# Changing an antibody's contacts with a DUF4332 domain protein

Target, a DUF4332 domain-containing protein from Candidatus Woesearchaeota: MNILKINTLAEAEKAMKEIGVSTEGIEQMKKKAIHKVIKLKGLDIRAANILKQQILSIGGDLACSKKASMLKGNKTDAILMGTLKQYEQLIPKLEKQPYGLQKIKEKLKSILI

Starting antibody Fv, each chain numbered sequentially from its first residue: VH: QVQLKQSDAELVKPGASVKISCKASGYTFTDYEIHWVKQKPEQGLDWIGYIDTEDGGTKYNEKFKDKVTLTADKSSSTASMHLNSLTSEDSAVYFCKRFDDAFDYWGQGTTLTVSS VL: DILMTQSHKFMSTSVGDRVSITCKASQDIMYLVAWYQQKPGRSPKVLIYSASNRATGVPDRFTGSGSGTDFTLTISNVQSEDLTDYFCQQQYLFPMTFGVGTKLELK

Here is the predicted structure of the unmutated complex.
Amino acid sequence: MNILKINTLAEAEKAMKEIGVSTEGIEQMKKKAIHKVIKLKGLDIRAANILKQQILSIGGDLACSKKASMLKGNKTDAILMGTLKQYEQLIPKLEKQPYGLQKIKEKLKSILI
Amino acid sequence: QVQLKQSDAELVKPGASVKISCKASGYTFTDYEIHWVKQKPEQGLDWIGYIDTEDGGTKYNEKFKDKVTLTADKSSSTASMHLNSLTSEDSAVYFCKRFDDAFDYWGQGTTLTVSS
Amino acid sequence: DILMTQSHKFMSTSVGDRVSITCKASQDIMYLVAWYQQKPGRSPKVLIYSASNRATGVPDRFTGSGSGTDFTLTISNVQSEDLTDYFCQQQYLFPMTFGVGTKLELK
Repeated sequence: MNILKINTLAEAEKAMKEIGVSTEGIEQMKKKAIHKVIKLKGLDIRAANILKQQILSIGGDLACSKKASMLKGNKTDAILMGTLKQYEQLIPKLEKQPYGLQKIKEKLKSILI
Repeated sequence: QVQLKQSDAELVKPGASVKISCKASGYTFTDYEIHWVKQKPEQGLDWIGYIDTEDGGTKYNEKFKDKVTLTADKSSSTASMHLNSLTSEDSAVYFCKRFDDAFDYWGQGTTLTVSS
Repeated sequence: DILMTQSHKFMSTSVGDRVSITCKASQDIMYLVAWYQQKPGRSPKVLIYSASNRATGVPDRFTGSGSGTDFTLTISNVQSEDLTDYFCQQQYLFPMTFGVGTKLELK
């Protein structure tokens, strides 16, 4: 077995094409090969807790301060962790969420390009 | 201190349009969303929508999206709600509020009466 | 849209009593509920935000509890000025819907 360094969708596609994955299979799987760790600054603690609940439900995670996870304070920095596929699944879950999550949703869309 | 001053009560005819204003003072207007709420007697409170006072972004309750347009004017620190094609169902008290967690500031309310 | 159900439109009590007003959400809203008091002819006033946090200047006889779908506003040692209307509001999803209200009356 060999560990691959795959950082972009193009690299994921190339690796999958080389082993004979179908075009349909590549489109379904390539976003699962790219993990991104995203820092969010000054996040409303309500937004952080919503994001954590939503991303956990699809297999990613969010790190925030202990104070914010205990529903205390106003703001937190956060570290969002997931594959591009998980972020793609996260976006519709934020469609009607308040506390600045509409703007975070739009930023996630731009990162998926 | 923080104050949201709404425009005076309105008596208007069906089919007209009206603008209800909400002038903010005592804080940085662009730091907080302004939310709007409708209250009819015996029918409780309805959330209408909000406006982001910094960039003008809005979100509407679907039941009001064709009735209401929200705007904000940074230079006058004033949020406004425009209601069109008025009917008797639009007769209510309308509130603006600064959206916050520990400090919830409401305007005094504007009574709209739609009568022929 | 999330339905917020306050099961009692009217509740009777006496000064000095302890009363609990309930609100049930039609789906899990985490802790994202606010409680409001409204006196006749006045704007609503927030009592509780995020299920259990008292807003600034609110007496400690007002307490909020609950999470998920079931929420409670408790008023200990009811005062005459507390005999008015109370609303819950979910703040989890747009539109941020309200309960129909509970009117607290003198027994």

Everything below is computed: the structures are models, and each verdict comes from a structure prediction model's view of the interface, not from an assay.

## VL Y31W/M96S

Y31 sits in CDR-L1, against R46 and N49 on a target helix and L71 in a target loop. M96, in CDR-L3, lies against the target's P98. This mutant replaces them with tryptophan and serine.

The pair is predicted to be deleterious, so the incumbent remains the starting design. W31 still reaches N49 and L71 but no longer R46, and S96 has no steady partner on the target. Serine is probably too small and too polar to stand in for methionine beside a proline, though the two replacements are not separated here.

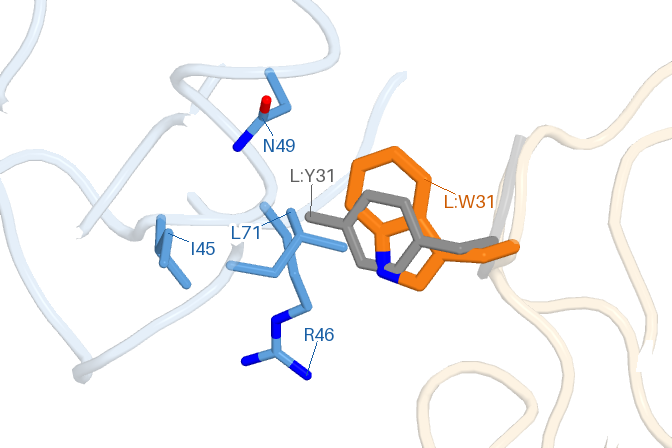
VL Y31W, with the old side chain in gray, the new one in orange and the target's I45, R46, N49 and L71 in blue. Each close-up shows one of several predicted models, with close polar atoms joined by dashes; only those that persist from model to model count as bonds in the text.

## VL Y31R/Y92L/L93T/F94D

Four VL residues change together. Y31 has the contacts just described. In CDR-L3, Y92 lies on the target's I50 and hydrogen-bonds to Q53 and Q54; L93 covers K96 and Q97; F94 covers K96, Q97 and P98, while its backbone pairs with that of K96.

This mutant is expected to hurt badly, and the incumbent stands. The model gives no trustworthy placement for the new side chains, so no contact can explain the result. A plausible contributor is the loss of nonpolar and aromatic surface across CDR-L3, but the four effects cannot be told apart.

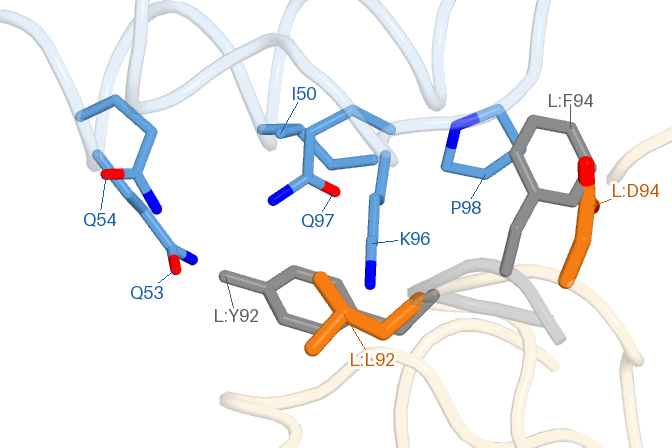
VL Y92L and F94D, with the target's I50, Q53, Q54, K96, Q97 and P98.

## VH D101Y with VL M30L/L93M/F94Y

VH D101, in CDR-H3, makes only marginal contact with the target's R46. In VL, M30 of CDR-L1 nestles against N49, I50 and Q53, while L93 and F94 cover the K96–P98 loop as before. The replacements are tyrosine at VH 101, and leucine, methionine and tyrosine at VL 30, 93 and 94.

The set is predicted to be beneficial, and all four replacements carry forward into the new incumbent. VH Y101 now lies against R46 and N74 and hydrogen-bonds to D44. VL L30 and Y94 keep the contacts of the residues they replace, whereas M93 keeps K96 but not Q97. The clearest gain is at VH 101, where a large aromatic side chain likely reaches target surface that the short aspartate does not. That remains an inference, since the four arrive together.

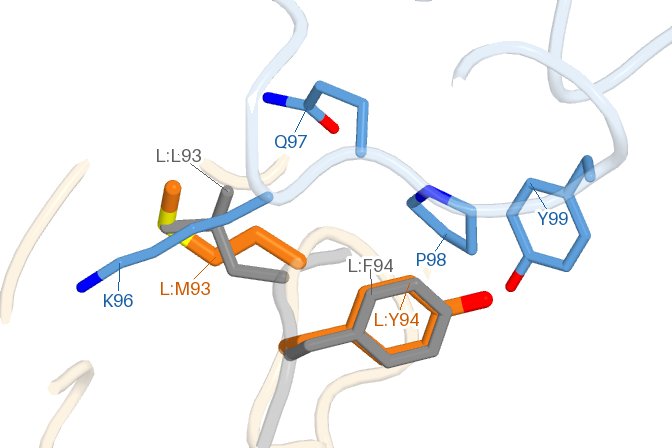
VL F94Y and L93M, with the target's K96, Q97, P98 and Y99.

## VL Y31S/Q91W/M93D

In the incumbent, VL Y31 touches the target's N49 and L71, Q91 uses its backbone to hydrogen-bond to Y99, and M93 lies on K96. Here they become serine, tryptophan and aspartate.

The mutant is predicted to be strongly deleterious and is dropped. The modelled binder also shifts on the target. S31 hydrogen-bonds to Q53, and W91 gains R46 while its backbone keeps the bond to Y99, but D93 has only slight contact with P98 and Y99. Elsewhere, VH F99 loses Y99, VH Y101 loses N74 and VL L30 loses N49. The new polar contacts probably do not repay that lost packing.

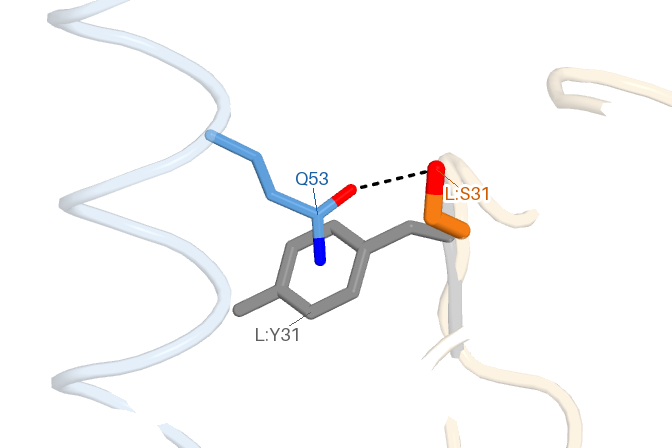
VL Y31S, with the old binder laid onto the new pose and the target's Q53 shown.

## VH D55Y with VL L30T/Y31T/Y94Q

VH D55, in CDR-H2, forms a salt bridge with the target's K103. VL L30 covers N49, I50 and Q53; Y31 touches N49 and L71; and Y94 holds the K96–P98 loop through both its ring and its backbone. Tyrosine replaces the aspartate, threonine replaces both CDR-L1 residues, and glutamine replaces Y94.

The prediction is again strongly deleterious, leaving the incumbent unchanged. The model does not settle on a reliable arrangement, so the new contacts are unknown. The chemistry offers one reasonable suspicion: a negative charge facing a lysine is gone, and three sizeable nonpolar or aromatic side chains give way to smaller or more polar ones.

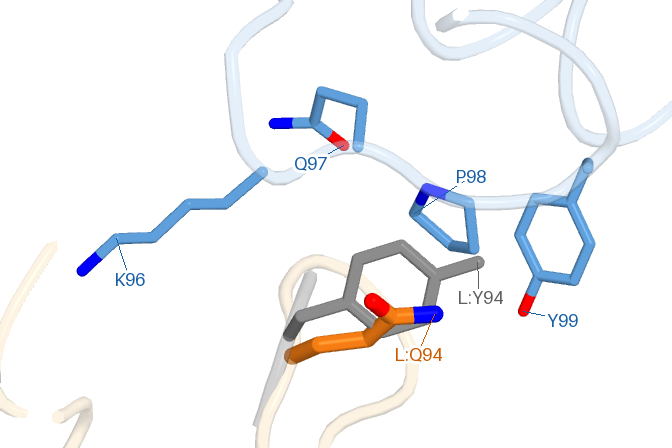
VL Y94Q, with the target's K96, Q97, P98 and Y99.

## VH K59H with VL L32E/Y94W

VH K59, in CDR-H2, only grazes the target's E95 and Q102. VL L32, in CDR-L1, lies against R46 and I50, and Y94 sits over K96, Q97 and P98. The replacements are histidine, glutamate and tryptophan.

This combination is expected to hurt badly, and the incumbent is kept. H59 finds no lasting partner. E32 stays beside R46 and hydrogen-bonds to Y99 but gives up I50, and W94 exchanges Q97 for Q102. Contacts to N74 and N49 disappear elsewhere. Putting a charged side chain where leucine met isoleucine is a likely cost, although W94 or H59 may share the blame.

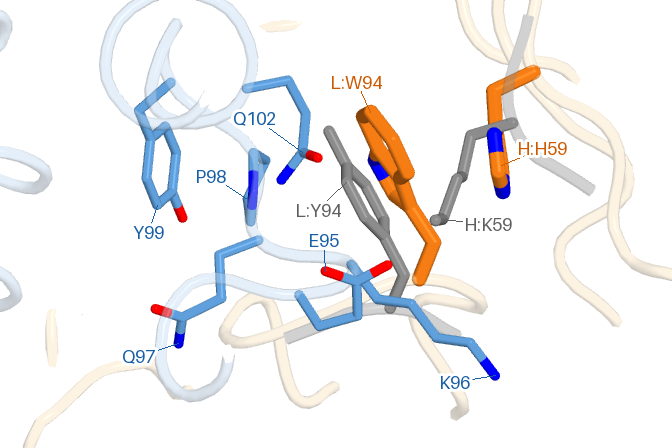
VL Y94W and VH K59H, with the target's E95, K96, Q97, P98, Y99 and Q102.

## VL M93S/M96L

Both methionines are in CDR-L3: M93 lies on the target's K96, and M96 on P98. Serine and leucine take their places.

The mutant is predicted to be deleterious, so neither replacement is retained. S93 exchanges packing for a hydrogen bond to the backbone of K96, while L96 loses its steady contact altogether. Less side-chain surface against the K96–P98 loop is the probable reason; which position matters more is unresolved.

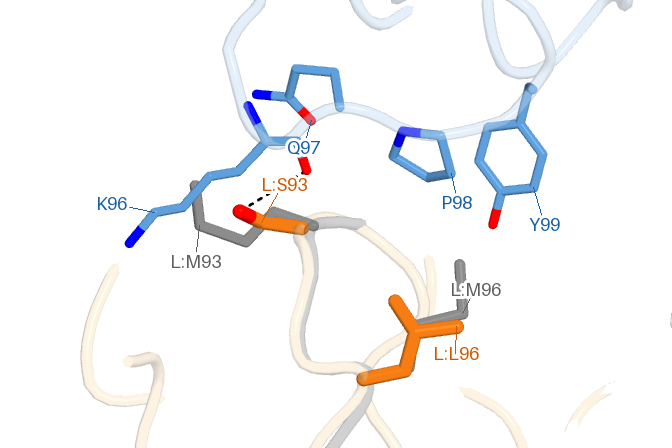
VL M93S and M96L, with the target's K96, Q97, P98 and Y99.

## VL Y31R/Q91G/M96F

VL Y31 still touches the target's N49 and L71, Q91 still bonds to Y99 through its backbone, and M96 rests on P98. They become arginine, glycine and phenylalanine. Arginine at 31 appeared earlier in the four-residue VL mutant that fared badly, but in different company.

This time the prediction is beneficial, and the three replacements join the incumbent. R31 hydrogen-bonds to the backbone of M70 and keeps L71, though not N49. G91 preserves the backbone bond to Y99, and F96 still covers P98. Nearby, VL L32 and S50 now touch L71, and N53 hydrogen-bonds to its backbone. Arginine's long, polar side chain plausibly suits the exposed backbone at M70, but its share of the gain is not isolated.

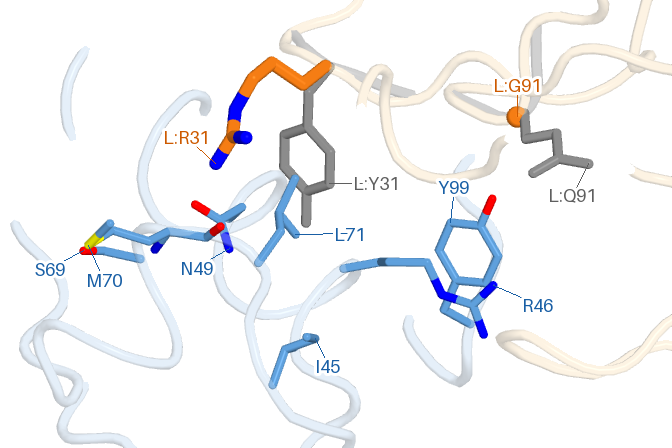
VL Y31R and Q91G, with the target's I45, R46, N49, S69, M70, L71 and Y99.

## VH Y101W with VL R31Y/Y92L

VH Y101 lies among the target's D44, R46 and N74 and hydrogen-bonds to D44. VL R31 holds the backbone of M70 and touches L71. VL Y92 lies on I50 and Q53 and hydrogen-bonds to Q53 and Q54. The mutant has tryptophan, tyrosine and leucine instead.

It is predicted to be strongly deleterious, and the incumbent survives. W101 loses R46 and the hydrogen bond to D44. Y31 regains N49, now with a hydrogen bond, but gives up M70. L92 keeps only I50. Leucine cannot make the side-chain hydrogen bonds that tyrosine makes to the two glutamines, which is one likely cost among several.

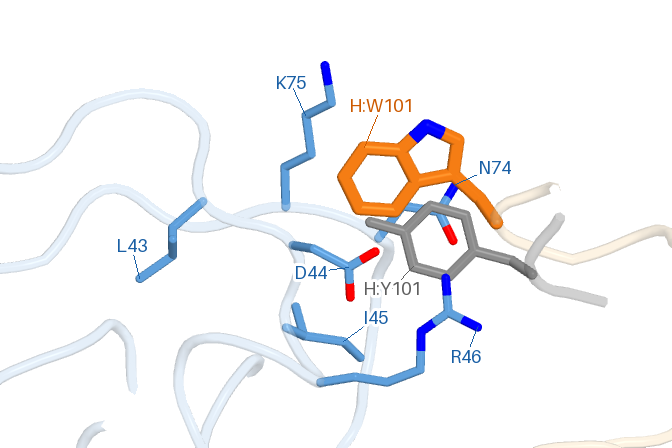
VH Y101W, with the target's L43, D44, I45, R46, N74 and K75.

## VH Y101Q with VL G91K/Y94D/F96R

VH Y101 has the contacts just described. VL G91 bonds to the target's Y99 through its backbone, Y94 covers K96, Q97 and P98, and F96 lies on P98. Their replacements are glutamine, lysine, aspartate and arginine.

The result is expected to be strongly harmful, and the incumbent does not change. No dependable pose emerges, so the contacts are silent on the cause. Three charged side chains entering CDR-L3, two of them in place of aromatic rings, are a reasonable suspect; nothing here judges Q101 by itself.

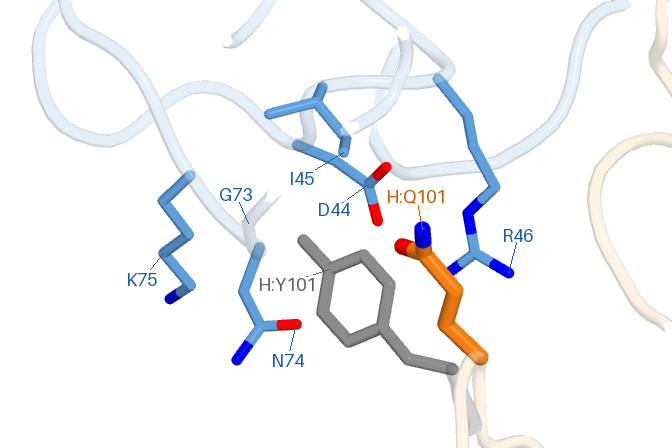
VH Y101Q, with the mutant laid onto the earlier design's pose and the target's D44, I45, R46, G73, N74 and K75 shown.

## VL L30H/Y92T

VL L30 covers the target's N49, I50 and Q53, beside Y92 with its contacts to I50, Q53 and Q54. Histidine and threonine replace them.

The model predicts a strongly deleterious effect, and the incumbent holds. H30 keeps only Q53, to which it also hydrogen-bonds, and T92 makes no more than slight contacts. Both replacements are more polar than leucine or smaller than tyrosine, so I50 probably loses most of its nonpolar cover.

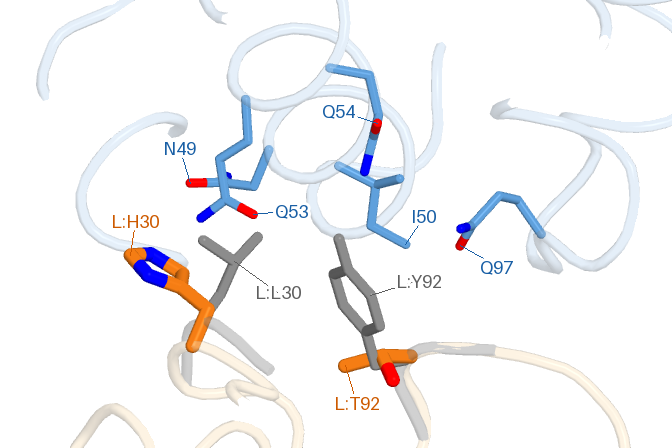
VL Y92T and L30H, with the target's N49, I50, Q53, Q54 and Q97.

## VL L30F/R31K/Y94W

The same L30 now becomes phenylalanine, next to R31, which holds the backbone of the target's M70 and touches L71, and Y94 on the K96–P98 loop. Lysine and tryptophan replace those two.

The mutant is predicted to be deleterious, and nothing carries forward. F30 touches N49 and L71 but leaves I50 and Q53; K31 keeps L71 without the bond to M70. W94 retains all of tyrosine's contacts and adds Q102. Away from these positions, however, VH D52 and D55 both lose their salt bridges with K103, which may well outweigh the added contact.

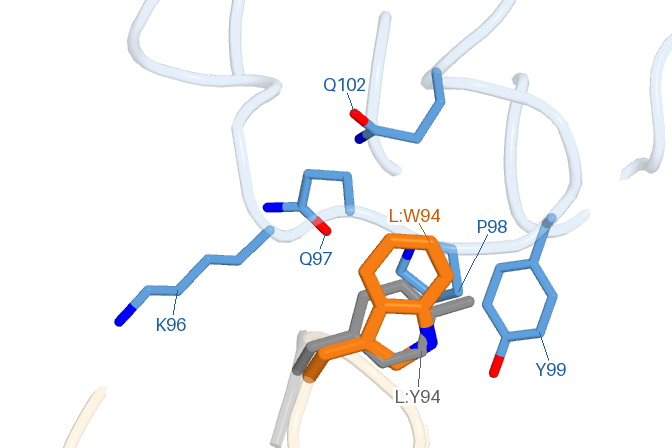
VL Y94W, with the target's K96, Q97, P98, Y99 and Q102.

## VL G91L/Y94D

VL G91 offers its backbone to the target's Y99, and Y94 spans K96, Q97 and P98. Leucine and aspartate replace them.

This pair is expected to hurt badly, so the incumbent stays. The modelled binder takes up a different pose, in which L91 only brushes R46 and D94 hydrogen-bonds to Y99 through both backbone and side chain. Aspartate lacks the aromatic surface that tyrosine lays on the loop, a probable part of the problem, but the changed pose makes finer comparison unsafe.

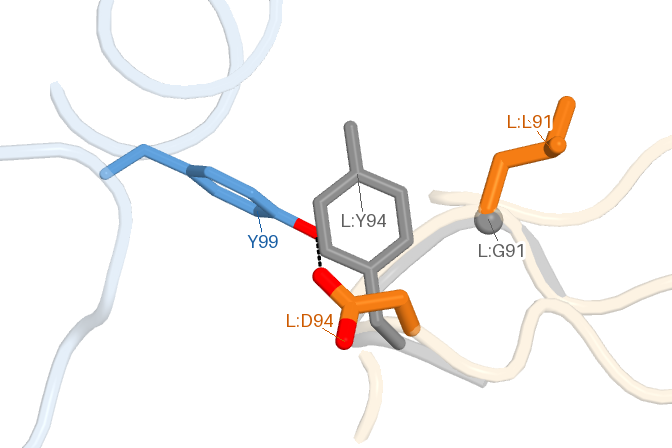
VL Y94D and G91L, with the old binder laid onto the new pose and the target's Y99 shown.

## VH F99E/Y101Q

Both residues are in CDR-H3. F99 lies on the target's Y99, and Y101 reaches D44, R46 and N74. They become glutamate and glutamine, the latter already seen at this position in a failed four-residue mutant.

The pair is predicted to be beneficial, and both replacements enter the incumbent. E99 forms a salt bridge with R46. Q101 lies against I45 and R46 and hydrogen-bonds to the backbone of G73. VL R31 also gains contact with M70 and a hydrogen bond to the backbone of S69. Opposite charges meeting at R46 are the likeliest benefit, though E99 and Q101 are not tested apart.

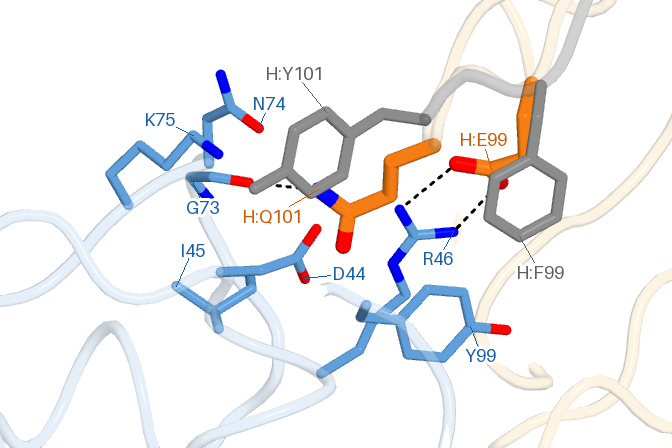
VH Y101Q and F99E, with the target's D44, I45, R46, G73, N74, K75 and Y99.

## VL N53F/Y92F/F96E

VL N53, in CDR-L2, hydrogen-bonds to the target's K72 and to the backbone of L71. Y92 has its usual contacts with I50, Q53 and Q54, and F96 now covers both P98 and Y99. The replacements are phenylalanine, phenylalanine and glutamate.

The mutant is predicted to be deleterious and is set aside. F53 lies on L71 and K72 without hydrogen bonds. F92 keeps tyrosine's packing but not its bonds to the glutamines, and E96 has no steady contact. Losing polar partners at 53 and 92 and aromatic cover at 96 would all be consistent with the result.

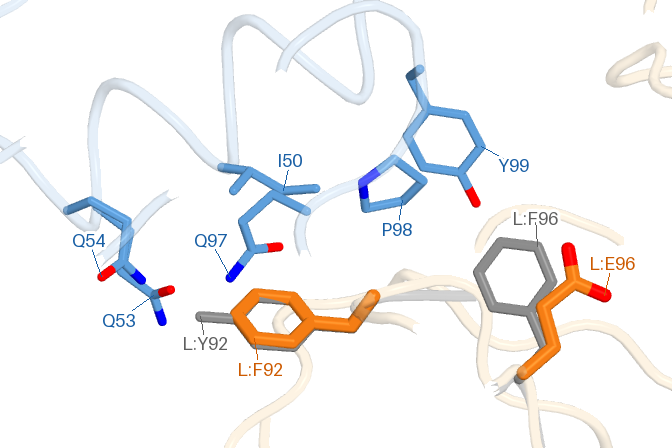
VL Y92F and F96E, with the target's I50, Q53, Q54, Q97, P98 and Y99.

## VL L30K/R31F/S50T/Y92I

VL L30 and Y92 cover the target's I50 and Q53, R31 holds the backbone of S69 and M70, and S50, in CDR-L2, touches L71. They become lysine, phenylalanine, threonine and isoleucine.

The prediction is strongly deleterious, and the incumbent is unchanged. K30 and I92 make only slight contacts, and F31 keeps L71 alone. T50 adds R46, and VH gains several polar contacts, including a salt bridge from E54 to K103. Those gains evidently do not compensate in the model, perhaps because a charged lysine is a poor substitute for leucine beside I50.

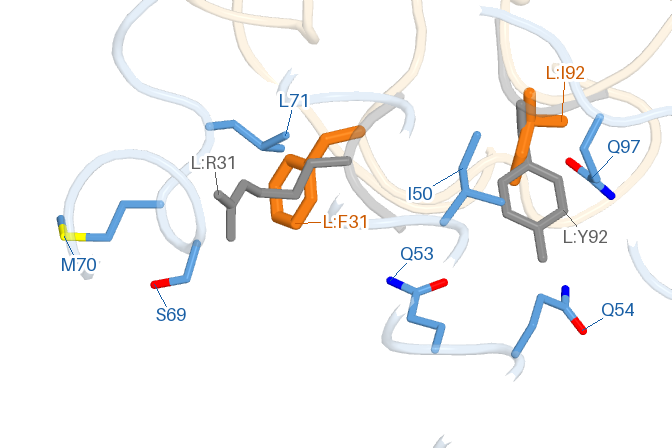
VL Y92I and R31F, with the target's I50, Q53, Q54, S69, M70, L71 and Q97.

## The best design

The best design is therefore the mutant that brought in VH F99E/Y101Q, on top of the earlier gains. Relative to the start it carries VH F99E/D101Q and VL M30L/Y31R/Q91G/L93M/F94Y/M96F, and it is predicted to be strongly improved.

Final antibody Fv: VH: QVQLKQSDAELVKPGASVKISCKASGYTFTDYEIHWVKQKPEQGLDWIGYIDTEDGGTKYNEKFKDKVTLTADKSSSTASMHLNSLTSEDSAVYFCKREDQAFDYWGQGTTLTVSS VL: DILMTQSHKFMSTSVGDRVSITCKASQDILRLVAWYQQKPGRSPKVLIYSASNRATGVPDRFTGSGSGTDFTLTISNVQSEDLTDYFCQQGYMYPFTFGVGTKLELK

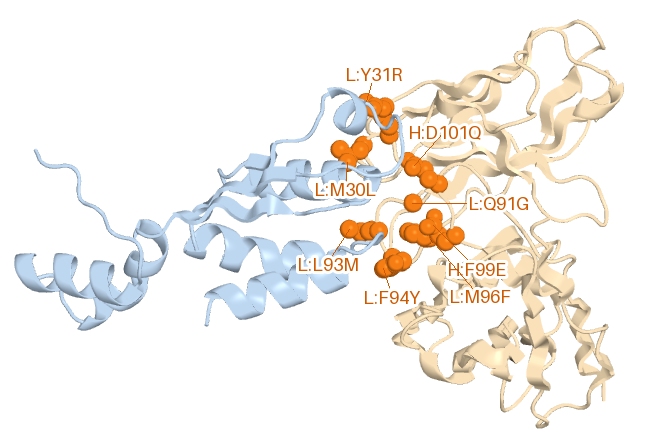
The whole final complex, with the target in pale blue, the binder in pale orange and the side chains that differ from the start as orange spheres.

## What this target wants from a binder

The predictions favor a nonpolar side chain at VL 30, facing N49, I50 and Q53. Leucine arrives in a beneficial set, while threonine, histidine, phenylalanine and lysine appear only in harmful ones. Beside it, VL 92 is best left as tyrosine, which both covers I50 and hydrogen-bonds to Q53 and Q54; every mutant that replaces it, even with phenylalanine, is predicted to lose ground.

The K96–Y99 loop favors broad, uncharged surface: methionine at VL 93, tyrosine at 94 and phenylalanine at 96. Aspartate, glutamine and tryptophan at 94 all occur in losing mutants, as do serine, leucine and charged residues at 96. At VL 91 the useful contact comes from the backbone, so glycine suffices.

Arginine at VL 31 suits the backbone at S69 and M70, but only in the right company, since it also appears in one poor combination. On the VH side, negative charge is well placed opposite the target's basic residues: D52 and D55 with K103, and E99 with R46. Glutamine at VH 101 looks good alongside E99, though it too has failed in other company.

What to avoid is charge at the nonpolar contacts around I50 and P98, and the loss of acidic partners for K103. Because every mutant here combines replacements, these are preferences drawn from patterns, not measured effects of single residues.